The target was Endonuclease 4 from Bacillota.

Target sequence: MELGISTDFDREFVVIEDRKRSLEQIAAAGFSHIHWCYEWDGEYIYAVSEMKQIREWMDEYGLKAKSLHASKGSSGAGGARIKRHYRKDYTSSLEPNRIAGVELIQNRVELAHIIGATEIVLHMYLPYEEFERNPDYKEIFYGQVYRSLDELMPFCAERNVRICIENLFEAPGELQIEQFTRLCRRYPESFLGLCLDTGHAYLVWGREFVEKLAVPFQDRIYSVHLHDNRGWGDRPGCGDAHRIPEDADFPWKELMPVLSRSAYENPLVLEVSMQAGDEPEDYLKRAYEAGQRLYQLQ

Starting minibinder: MLYSVDDALEQIPEDDRDEVREYAEDKQNPDGELTYEEMYIVLFQFFSDNGYHIAALANEAAQAVMQKVKEALA

Predicted starting complex, target first:
């Protein structure tokens, strides 16, 4: 069965030459697809010549792109007062910042188009403490979100790209369900769906994630981040550990049949990270074998 | 179990403490006590915003501080 993996599996890769080497290693391990996972956490704007260079590297190694990680979205945890250095924020109530955020996402949609990915994964951080402090802010926040997504929809349609909003782990689960409900009611299946992140889902809902998140939105799951953890705790593998599937406590046997019946189109995509002391070749072999086992659970 | 914000701050470099305190204040319990998950999220967010661009590295850093806090409270 064909498999995809995120390009940032190696914790030591920090420069552009490492990015080409990661593609070579991914292909040598037997993966056919990538989830391009660089520059998602900053404000970098890819030049078109760089986008074409990435495509040439993929062609050299016989790789296809399933998706890419487009943007951190809003400025991450802690709300706007802590993240002022992340000005390109498509959810911002400051109009120049919102516009710059839309332009950043358009750059990622163009990259997806050039490398042949049909989905981009987008964070949409919920400022849930601010919702509590100011009851009117939730509607202001979603108003800004809708302005930005409305602008992105024709741009994405022209390029055959969907936006997939990722479930995160910082916000309460009920607010995340409201988020996906609002977005899926407003936007068509051709434009917007869910990126199901299994590690985050386990942290938020434990085993209840199947009934709370996966089943209700199964017709909108267009992207996945498959990885494992041991839930909350201070032991190795707890937290957002990004472990290889079946190495920890995530209930894969409960998820995989649901994913098989969902709108998700193969290949499966892993988002896993090496631990200290891992060697890339052996690590990727273990990840590849785990991905094949997940197909047996479908 | 509740974890003191001040005890967590003592486990990180002095130059970083003001920023971590700001993240903790967003939990509407400044200088108070947080659950394990709340304190982990504060630390994870701090590390993610300060050079730990790979989630697994931010997780390892947050877990290391939480372990030290747990040992300090024992």
């Amino acid at each position: 069965m064909e498999l995809g993996i995120s390009t940032d599996f190696d914790r030591e890769f920090v420069v552009i030459e490492d990015r080409k080497r990661s593609l070579e290693q991914i292909a040598a391990a037997g993966f056919s697809h990538i989830h391009w996972c660089y520059e998602w956490d900053g404000e970098y704007i890819y030049a078109v010549s760089e986008m074409k260079q990435i495509r040439e590297w993929m062609d050299e190694y016989g790789l296809k792109a399933k998706s890419l990680h487009a943007s951190k979205g809003s400025s991450g945890a802690g709300g706007a007062r802590i993240k002022r250095h992340y000005r390109k924020d498509y959810t911002s109530s400051l109009e120049p910042n919102r516009i710059a955020g839309v332009e950043l996402i358009q750059n990622r949609v163009e990259l997806a188009h050039i490398i042949g990915a049909t989905e981009i994964v987008l964070h949409m951080y919920l400022p849930y403490e601010e919702f509590e402090r100011n009851p009117d802010y939730k509607e202001i926040f979603y108003g800004q979100v809708y302005r930005s997504l409305d602008e992105l929809m024709p741009f994405c349609a022209e390029r055959n790209v969907r936006i997939c909003i990722e479930n995160l782990f910082e916000a309460p689960g009920e607010l995340q369900i409201e988020q996906f409900t609002r977005l899926c009611r407003r936007y068509p299946e051709s434009f917007l769906g869910l990126c199901l992140d299994t590690g985050h889902a386990y942290l938020v809902w434990g085993r209840e994630f199947v009934e709370k998140l996966a089943v209700p939105f199964q017709d909108r799951i267009y992207s996945v981040h498959l990885h494992d953890n041991r839930g909350w705790g201070d032991r190795p593998g707890c937290g957002d550990a990004h472990r290889i599937p079946e190495d920890a406590d995530f209930p894969w046997k409960e998820l995989m049949p649901v994913l098989s019946r969902s709108a998700y189109e193969n290949p499966l995509v892993l988002e896993v990270s090496m631990q200290a002391g891992d060697e890339p070749e052996d690590y990727l072999k273990r990840a590849y074998e785990a991905g094949q086992r997940l197909y047996q659970l479908q | 179990m509740l974890y003191s914000v001040d005890d967590a701050l003592e486990q990180i470099p002095e130059d970083d403490r003001d920023e971590v305190r700001e993240y903790a204040e967003d939990k509407q319990n400044p200088d108070g006590e947080l659950t394990y998950e709340e304190m982990y999220i504060v630390l994870f967010q701090f590390f993610s915003d300060n050079g730990y661009h790979i989630a697994a590295l931010a997780n390892e850093a947050a877990q290391a501080v939480m372990q030290k806090v747990k040992e300090a409270l024992a």

Every structure and every effect on binding described here came from computation, with nothing measured in the laboratory.

## Candidate 1

We began in a binder loop with Ile54 to Gln. The isoleucine had rested against the target's Arg11. The calculation favored this edit, and it was carried forward. Glutamine kept that contact, reached the target's Ser273 and hydrogen-bonded to the backbone of its Asp8. An amide probably suited this polar patch better than a hydrocarbon did.

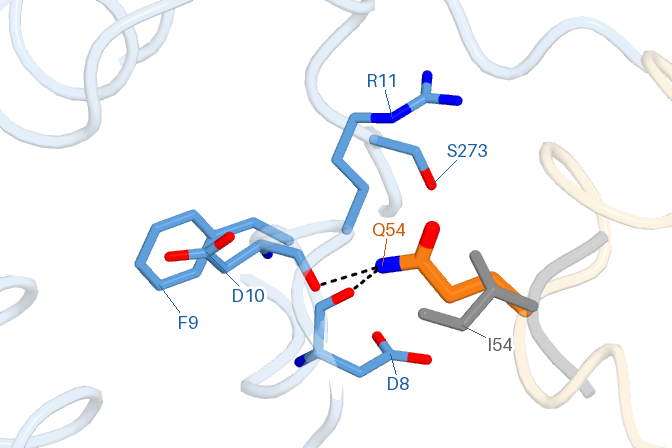
Ile54 to Gln, with the old side chain gray, the new one orange, and target residues including Asp8, Arg11 and Ser273 blue. These views use one predicted model apiece and draw its polar contacts as dashes; some don't hold up in repeat predictions, and the text doesn't count them.

## Candidate 2

Next came Met1 to Glu, Ser48 to Arg and Leu57 to Asp. Met1 had no lasting partner, Ser48 grazed the target's Asp41 and Lys72, and Leu57 leaned on its Arg11. The set was predicted to be neutral and was dropped. Arg48 lay against the target's Trp40 and Asp57 formed a salt bridge with its Arg11, so attractive-looking contacts brought no net gain.

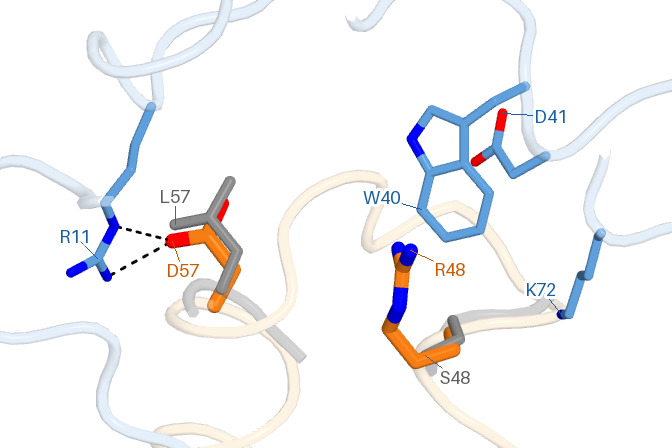
Ser48 to Arg and Leu57 to Asp, with target Arg11, Trp40, Asp41 and Lys72.

## Candidate 3

Now consider Asp49 to Glu, Gln63 to Lys and Lys70 to Arg. On the target, Asp49 had paired with Lys72, Gln63 had hydrogen-bonded to the Gly233 and Cys238 backbone, and Lys70 had paired with Asp234. The calculation disfavored the combination. Arg70 preserved its salt bridge and Lys63 traded the target's Gly233 for Arg235, but Glu49 lost its lysine partner, one plausible cost.

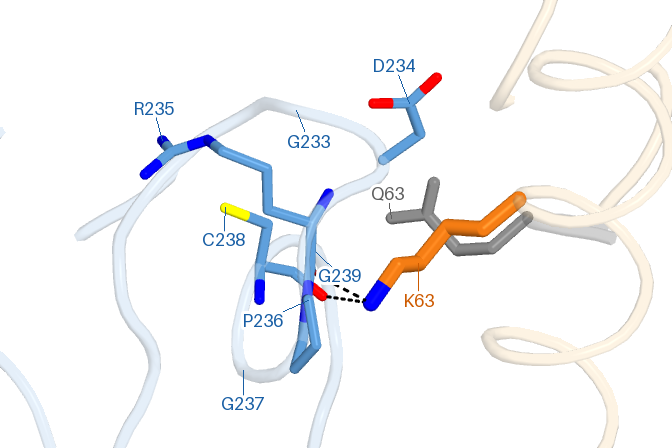
Gln63 to Lys, beside the target loop from Gly233 to Gly239.

## Candidate 4

Asp49 to Lys, on its own, reversed a charge that had met the target's Lys72 and His85. This was predicted to be deleterious. The lysine settled against the target's Ser75 and the salt bridge disappeared, suggesting that a negative charge belonged here.

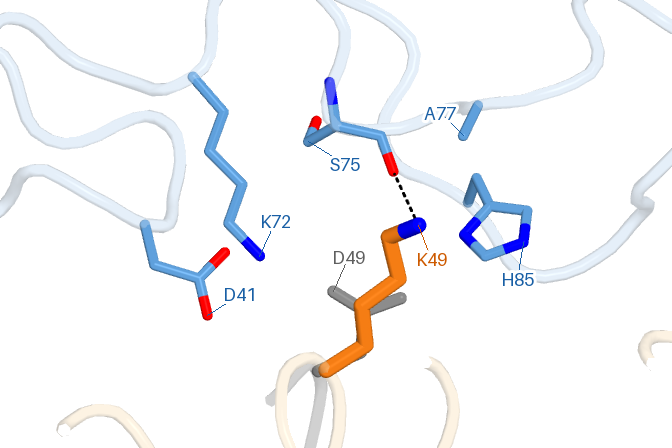
Asp49 to Lys, with target Lys72, Ser75 and His85.

## Candidate 5

This candidate combined Glu19 to Ser, Asp26 to Asn and Tyr40 to Phe. Their target partners had been Arg84 and His85 for Glu19, Arg81 for Asp26, and Phe169, Trp232 and the Asp240 backbone for Tyr40. The calculation was indifferent, and the best design so far stayed. Ser19 disengaged, Asn26 exchanged its salt bridge for packing and a backbone hydrogen bond, and Phe40 retained only the target's Trp232. The contacts did not explain this tolerance.

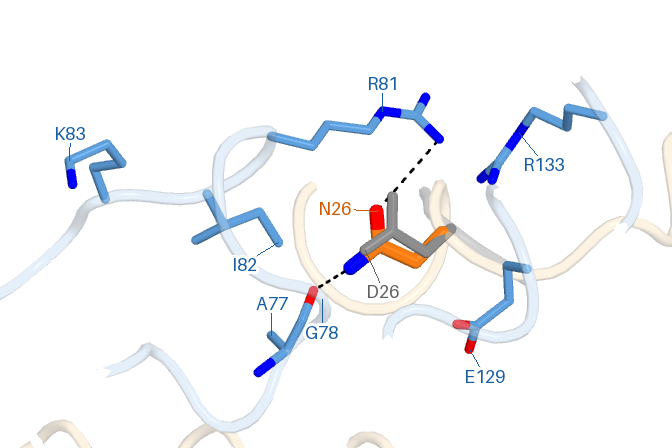
Asp26 to Asn, with target Arg81, Glu129 and Arg133.

## Candidate 6

Here Gln54 to Ile came with Ala61 to Pro and Ala74 to Gln. Gln54 had touched the target's Asp8, Arg11 and Ser273, while neither alanine had a steady partner. The candidate was strongly disfavored, and the binder could no longer be placed reliably. Proline may have disrupted the binder's fourth helix, although its effect was not isolated.

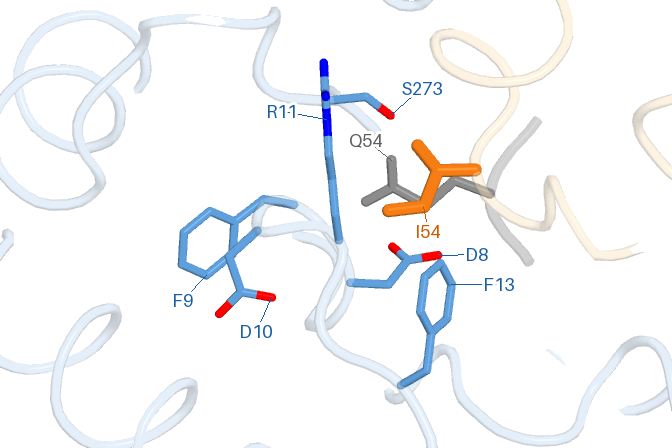
Gln54 to Ile, with target Asp8, Arg11 and Ser273.

## Candidate 7

What about Asn50 to Asp, Ala56 to Gly and Gln67 to Tyr? Each old residue had only brushed the target: Asn50 at His85, Ala56 around His242 and Ser273, and Gln67 at Asp234. Together the edits were predicted to be deleterious. Gly56 made a backbone hydrogen bond to the target's Ser273, while Asp50 and Tyr67 found no stable contact. Glycine's flexibility may have loosened its helix.

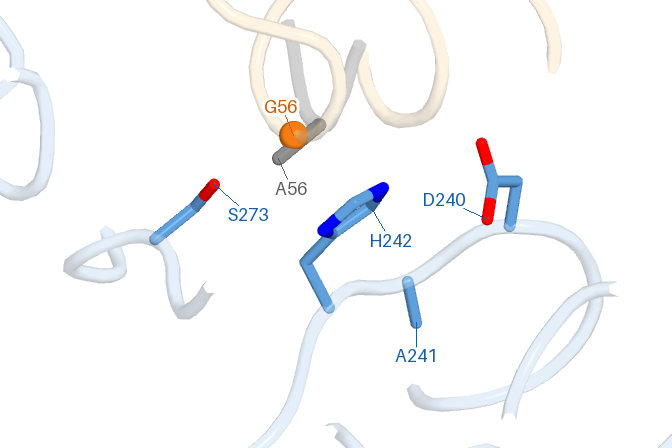
Ala56 to Gly, with target Asp240, Ala241, His242 and Ser273.

## Candidate 8

Then came Glu22 to Gln, Glu37 to Lys and Glu60 to Asp. These glutamates had met the target's Arg84, Trp232 and Arg11, respectively. The predicted effect was neutral, and nothing was kept. Gln22 lost its salt bridge, Asp60 maintained its own, and Lys37 still lay on the tryptophan, perhaps because that contact relied on the side chain's carbon stem.

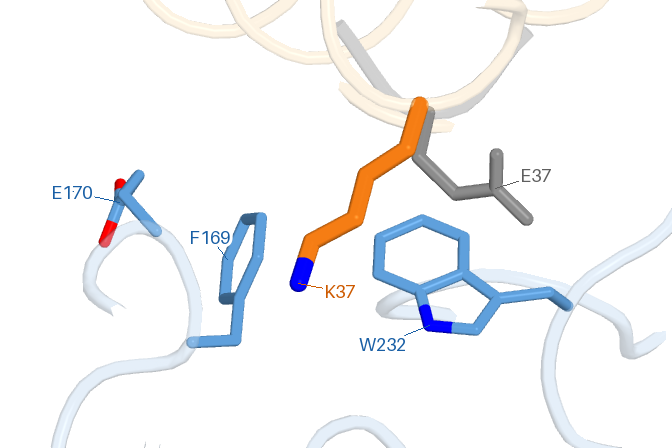
Glu37 to Lys, with target Phe169, Glu170 and Trp232.

## Candidate 9

The edits here were Tyr36 to Phe, Ser48 to Arg and Lys68 to Arg. Tyr36 had covered the target's Gly233 and Asp234, hydrogen-bonding to the glycine's backbone. Ser48 had skimmed the target's Asp41 and Lys72, and Lys68 had no regular partner.

Favored by the calculation, this became the best design so far. Phe36 kept its packing without the hydroxyl, and Arg68 stayed unengaged. Arg48 rested on the target's Trp40 and paired with its Asp41, while the binder's Gln67 gained a hydrogen bond to the target's Asp234 backbone. Arginine's flat, positive tip plausibly suited an aromatic ring beside an acid, though the same edit had appeared in neutral candidate 2, without that salt bridge.

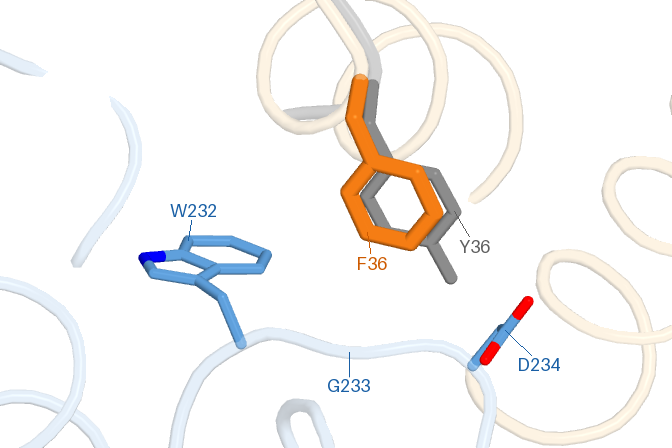
Tyr36 to Phe, with target Trp232, Gly233 and Asp234.

## Candidate 10

On that background came Ala8 to Leu, Leu57 to Asp and Ala74 to Gln. Only Leu57 had consistently touched the target, at Arg11. The set was predicted to be beneficial and was carried forward. Asp57 formed a salt bridge with that arginine, and the binder's Gln54 gained packing against the target's Asp8. Leu8 and Gln74 made no lasting contact. Charge pairing was a likely contributor, but Asp57 had also been in candidate 2, so the credit remained uncertain.

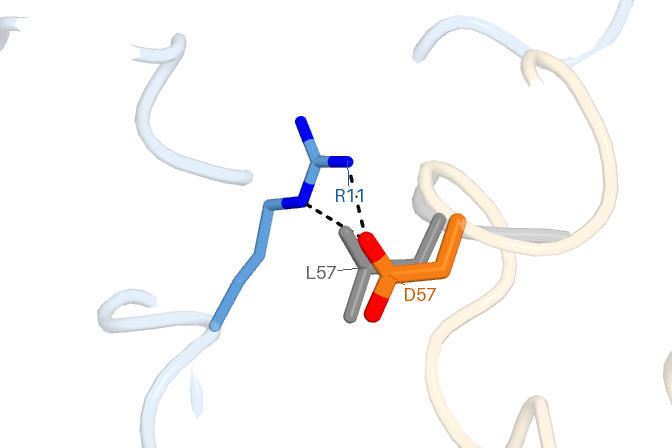
Leu57 to Asp, beside target Arg11.

## Candidate 11

Take Phe44 to Tyr, Gln45 to Leu and Glu60 to Phe. On the target, Phe44 had pressed against Phe169 and Asp240, Gln45 had grazed Ala77, Tyr125 and Glu170, and Glu60 had paired with Arg11. The calculation strongly disfavored this candidate. Tyr44 added a hydrogen bond to the target's Asp240 and Leu45 met its Glu170, but Phe60 lost contact. Giving up a salt bridge and placing a hydrocarbon beside an acid could both have hurt.

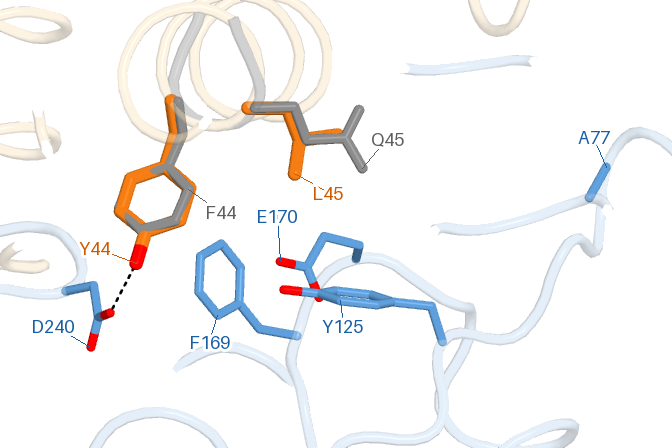
Phe44 to Tyr and Gln45 to Leu, with target Phe169, Glu170 and Asp240.

## Candidate 12

Phe44 to Tyr returned, with Asn50 to His and Asp57 to Glu. Phe44 had sat against the target's Phe169 and Asp240, Asn50 had brushed its Arg84, and Asp57 had paired with its Arg11. These edits were predicted to be deleterious. Tyr44 again made its hydrogen bond, His50 had no steady partner, and Glu57 touched the arginine without a salt bridge. The longer acid may have misplaced its charge.

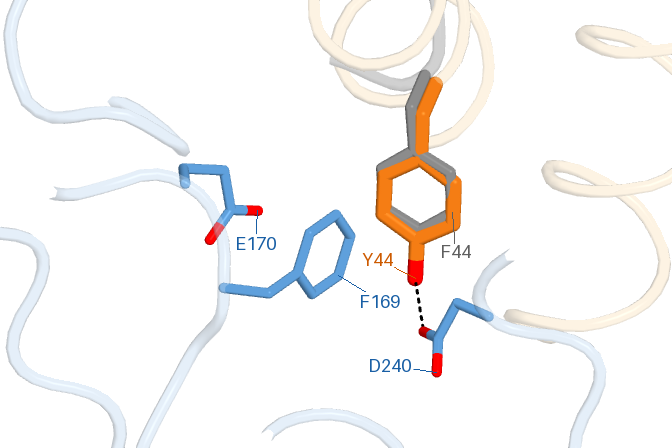
Phe44 to Tyr, with target Phe169, Glu170 and Asp240.

## Candidate 13

Lys27 to Glu, Asp57 to Gln and Lys70 to Tyr changed residues that had formed salt bridges with the target's Glu129, Arg11 and Asp234, respectively. The predicted effect was severely deleterious. All those bridges vanished, and of the new residues only Gln57 stayed in contact. Lost charge pairing was the likely cause, perhaps compounded by Glu27 repelling the target's Glu129.

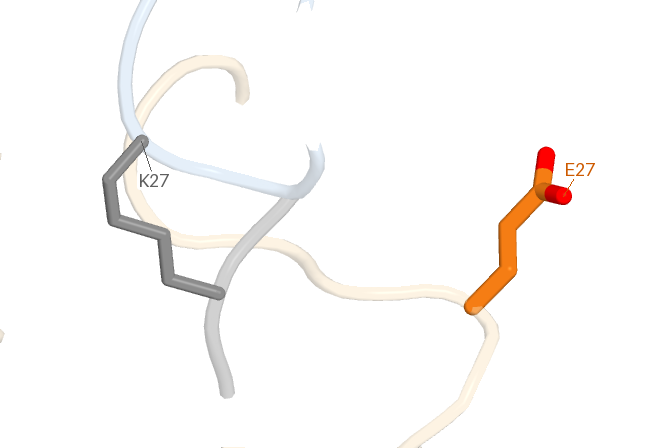
Lys27 to Glu, with the old binder laid onto the new pose and no target residue near enough to draw.

## Candidate 14

Consider Phe36 to Tyr, Asp57 to Glu and Gln63 to Met. On the target, Phe36 had covered Gly233 and Asp234, Asp57 had paired with Arg11, and Gln63 had hydrogen-bonded to the Gly233 and Cys238 backbone. The calculation disfavored the set. Tyr36 regained its hydrogen bond, but Glu57 again missed the salt bridge, and Met63 merely rested on the target's Cys238. Those polar losses probably outweighed the restored hydroxyl.

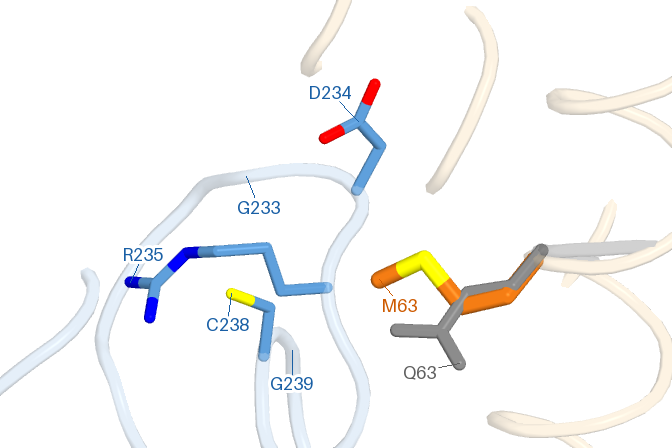
Gln63 to Met, with target Gly233, Asp234 and Cys238.

## What this target wanted

The overall best was candidate 10, strongly favored by the calculation over the start and modelled with a confident interface. It carried Ala8 to Leu, Tyr36 to Phe, Ser48 to Arg, Ile54 to Gln, Leu57 to Asp, Lys68 to Arg and Ala74 to Gln.

Final sequence: MLYSVDDLLEQIPEDDRDEVREYAEDKQNPDGELTFEEMYIVLFQFFRDNGYHQAADANEAAQAVMQRVKEALQ

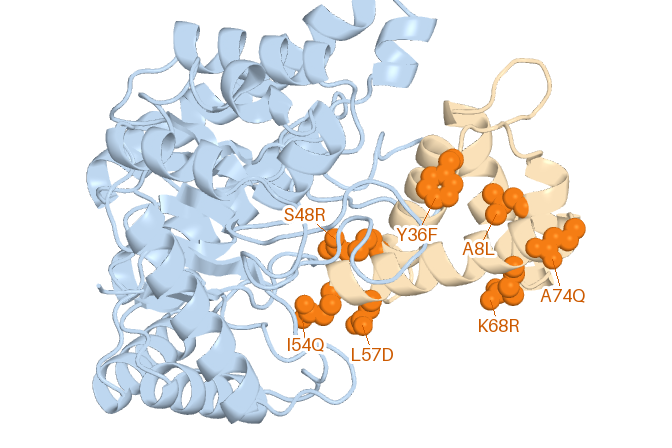
The final complex, with the target pale blue, the binder pale orange and side chains that differ from the start as orange spheres.

The predictions favored a binder whose third helix laid aromatic and aliphatic side chains, at positions 36, 40, 41 and 44, across the target loops bearing Phe169 and Trp232. Beside that core, they favored amides: Gln54 near the target's Asp8, and Asn59, Gln63 and Gln67 bonding to the target backbone between Gly233 and Asp240.

They also favored matched charges. The binder's Asp57 and Glu60 faced the target's Arg11, Asp49 faced its Lys72, and Lys27 and Lys70 faced its Glu129 and Asp234. The binder's Arg48 lay on the target's Trp40.

Since most edits came in groups, the clearest evidence was for glutamine at binder position 54 and against lysine at 49. More tentatively, the predictions favored keeping the acids at 49 and 57 short, leaving Phe44 without a hydroxyl, preserving the charges at 27, 60 and 70, and avoiding proline or glycine in the fourth helix.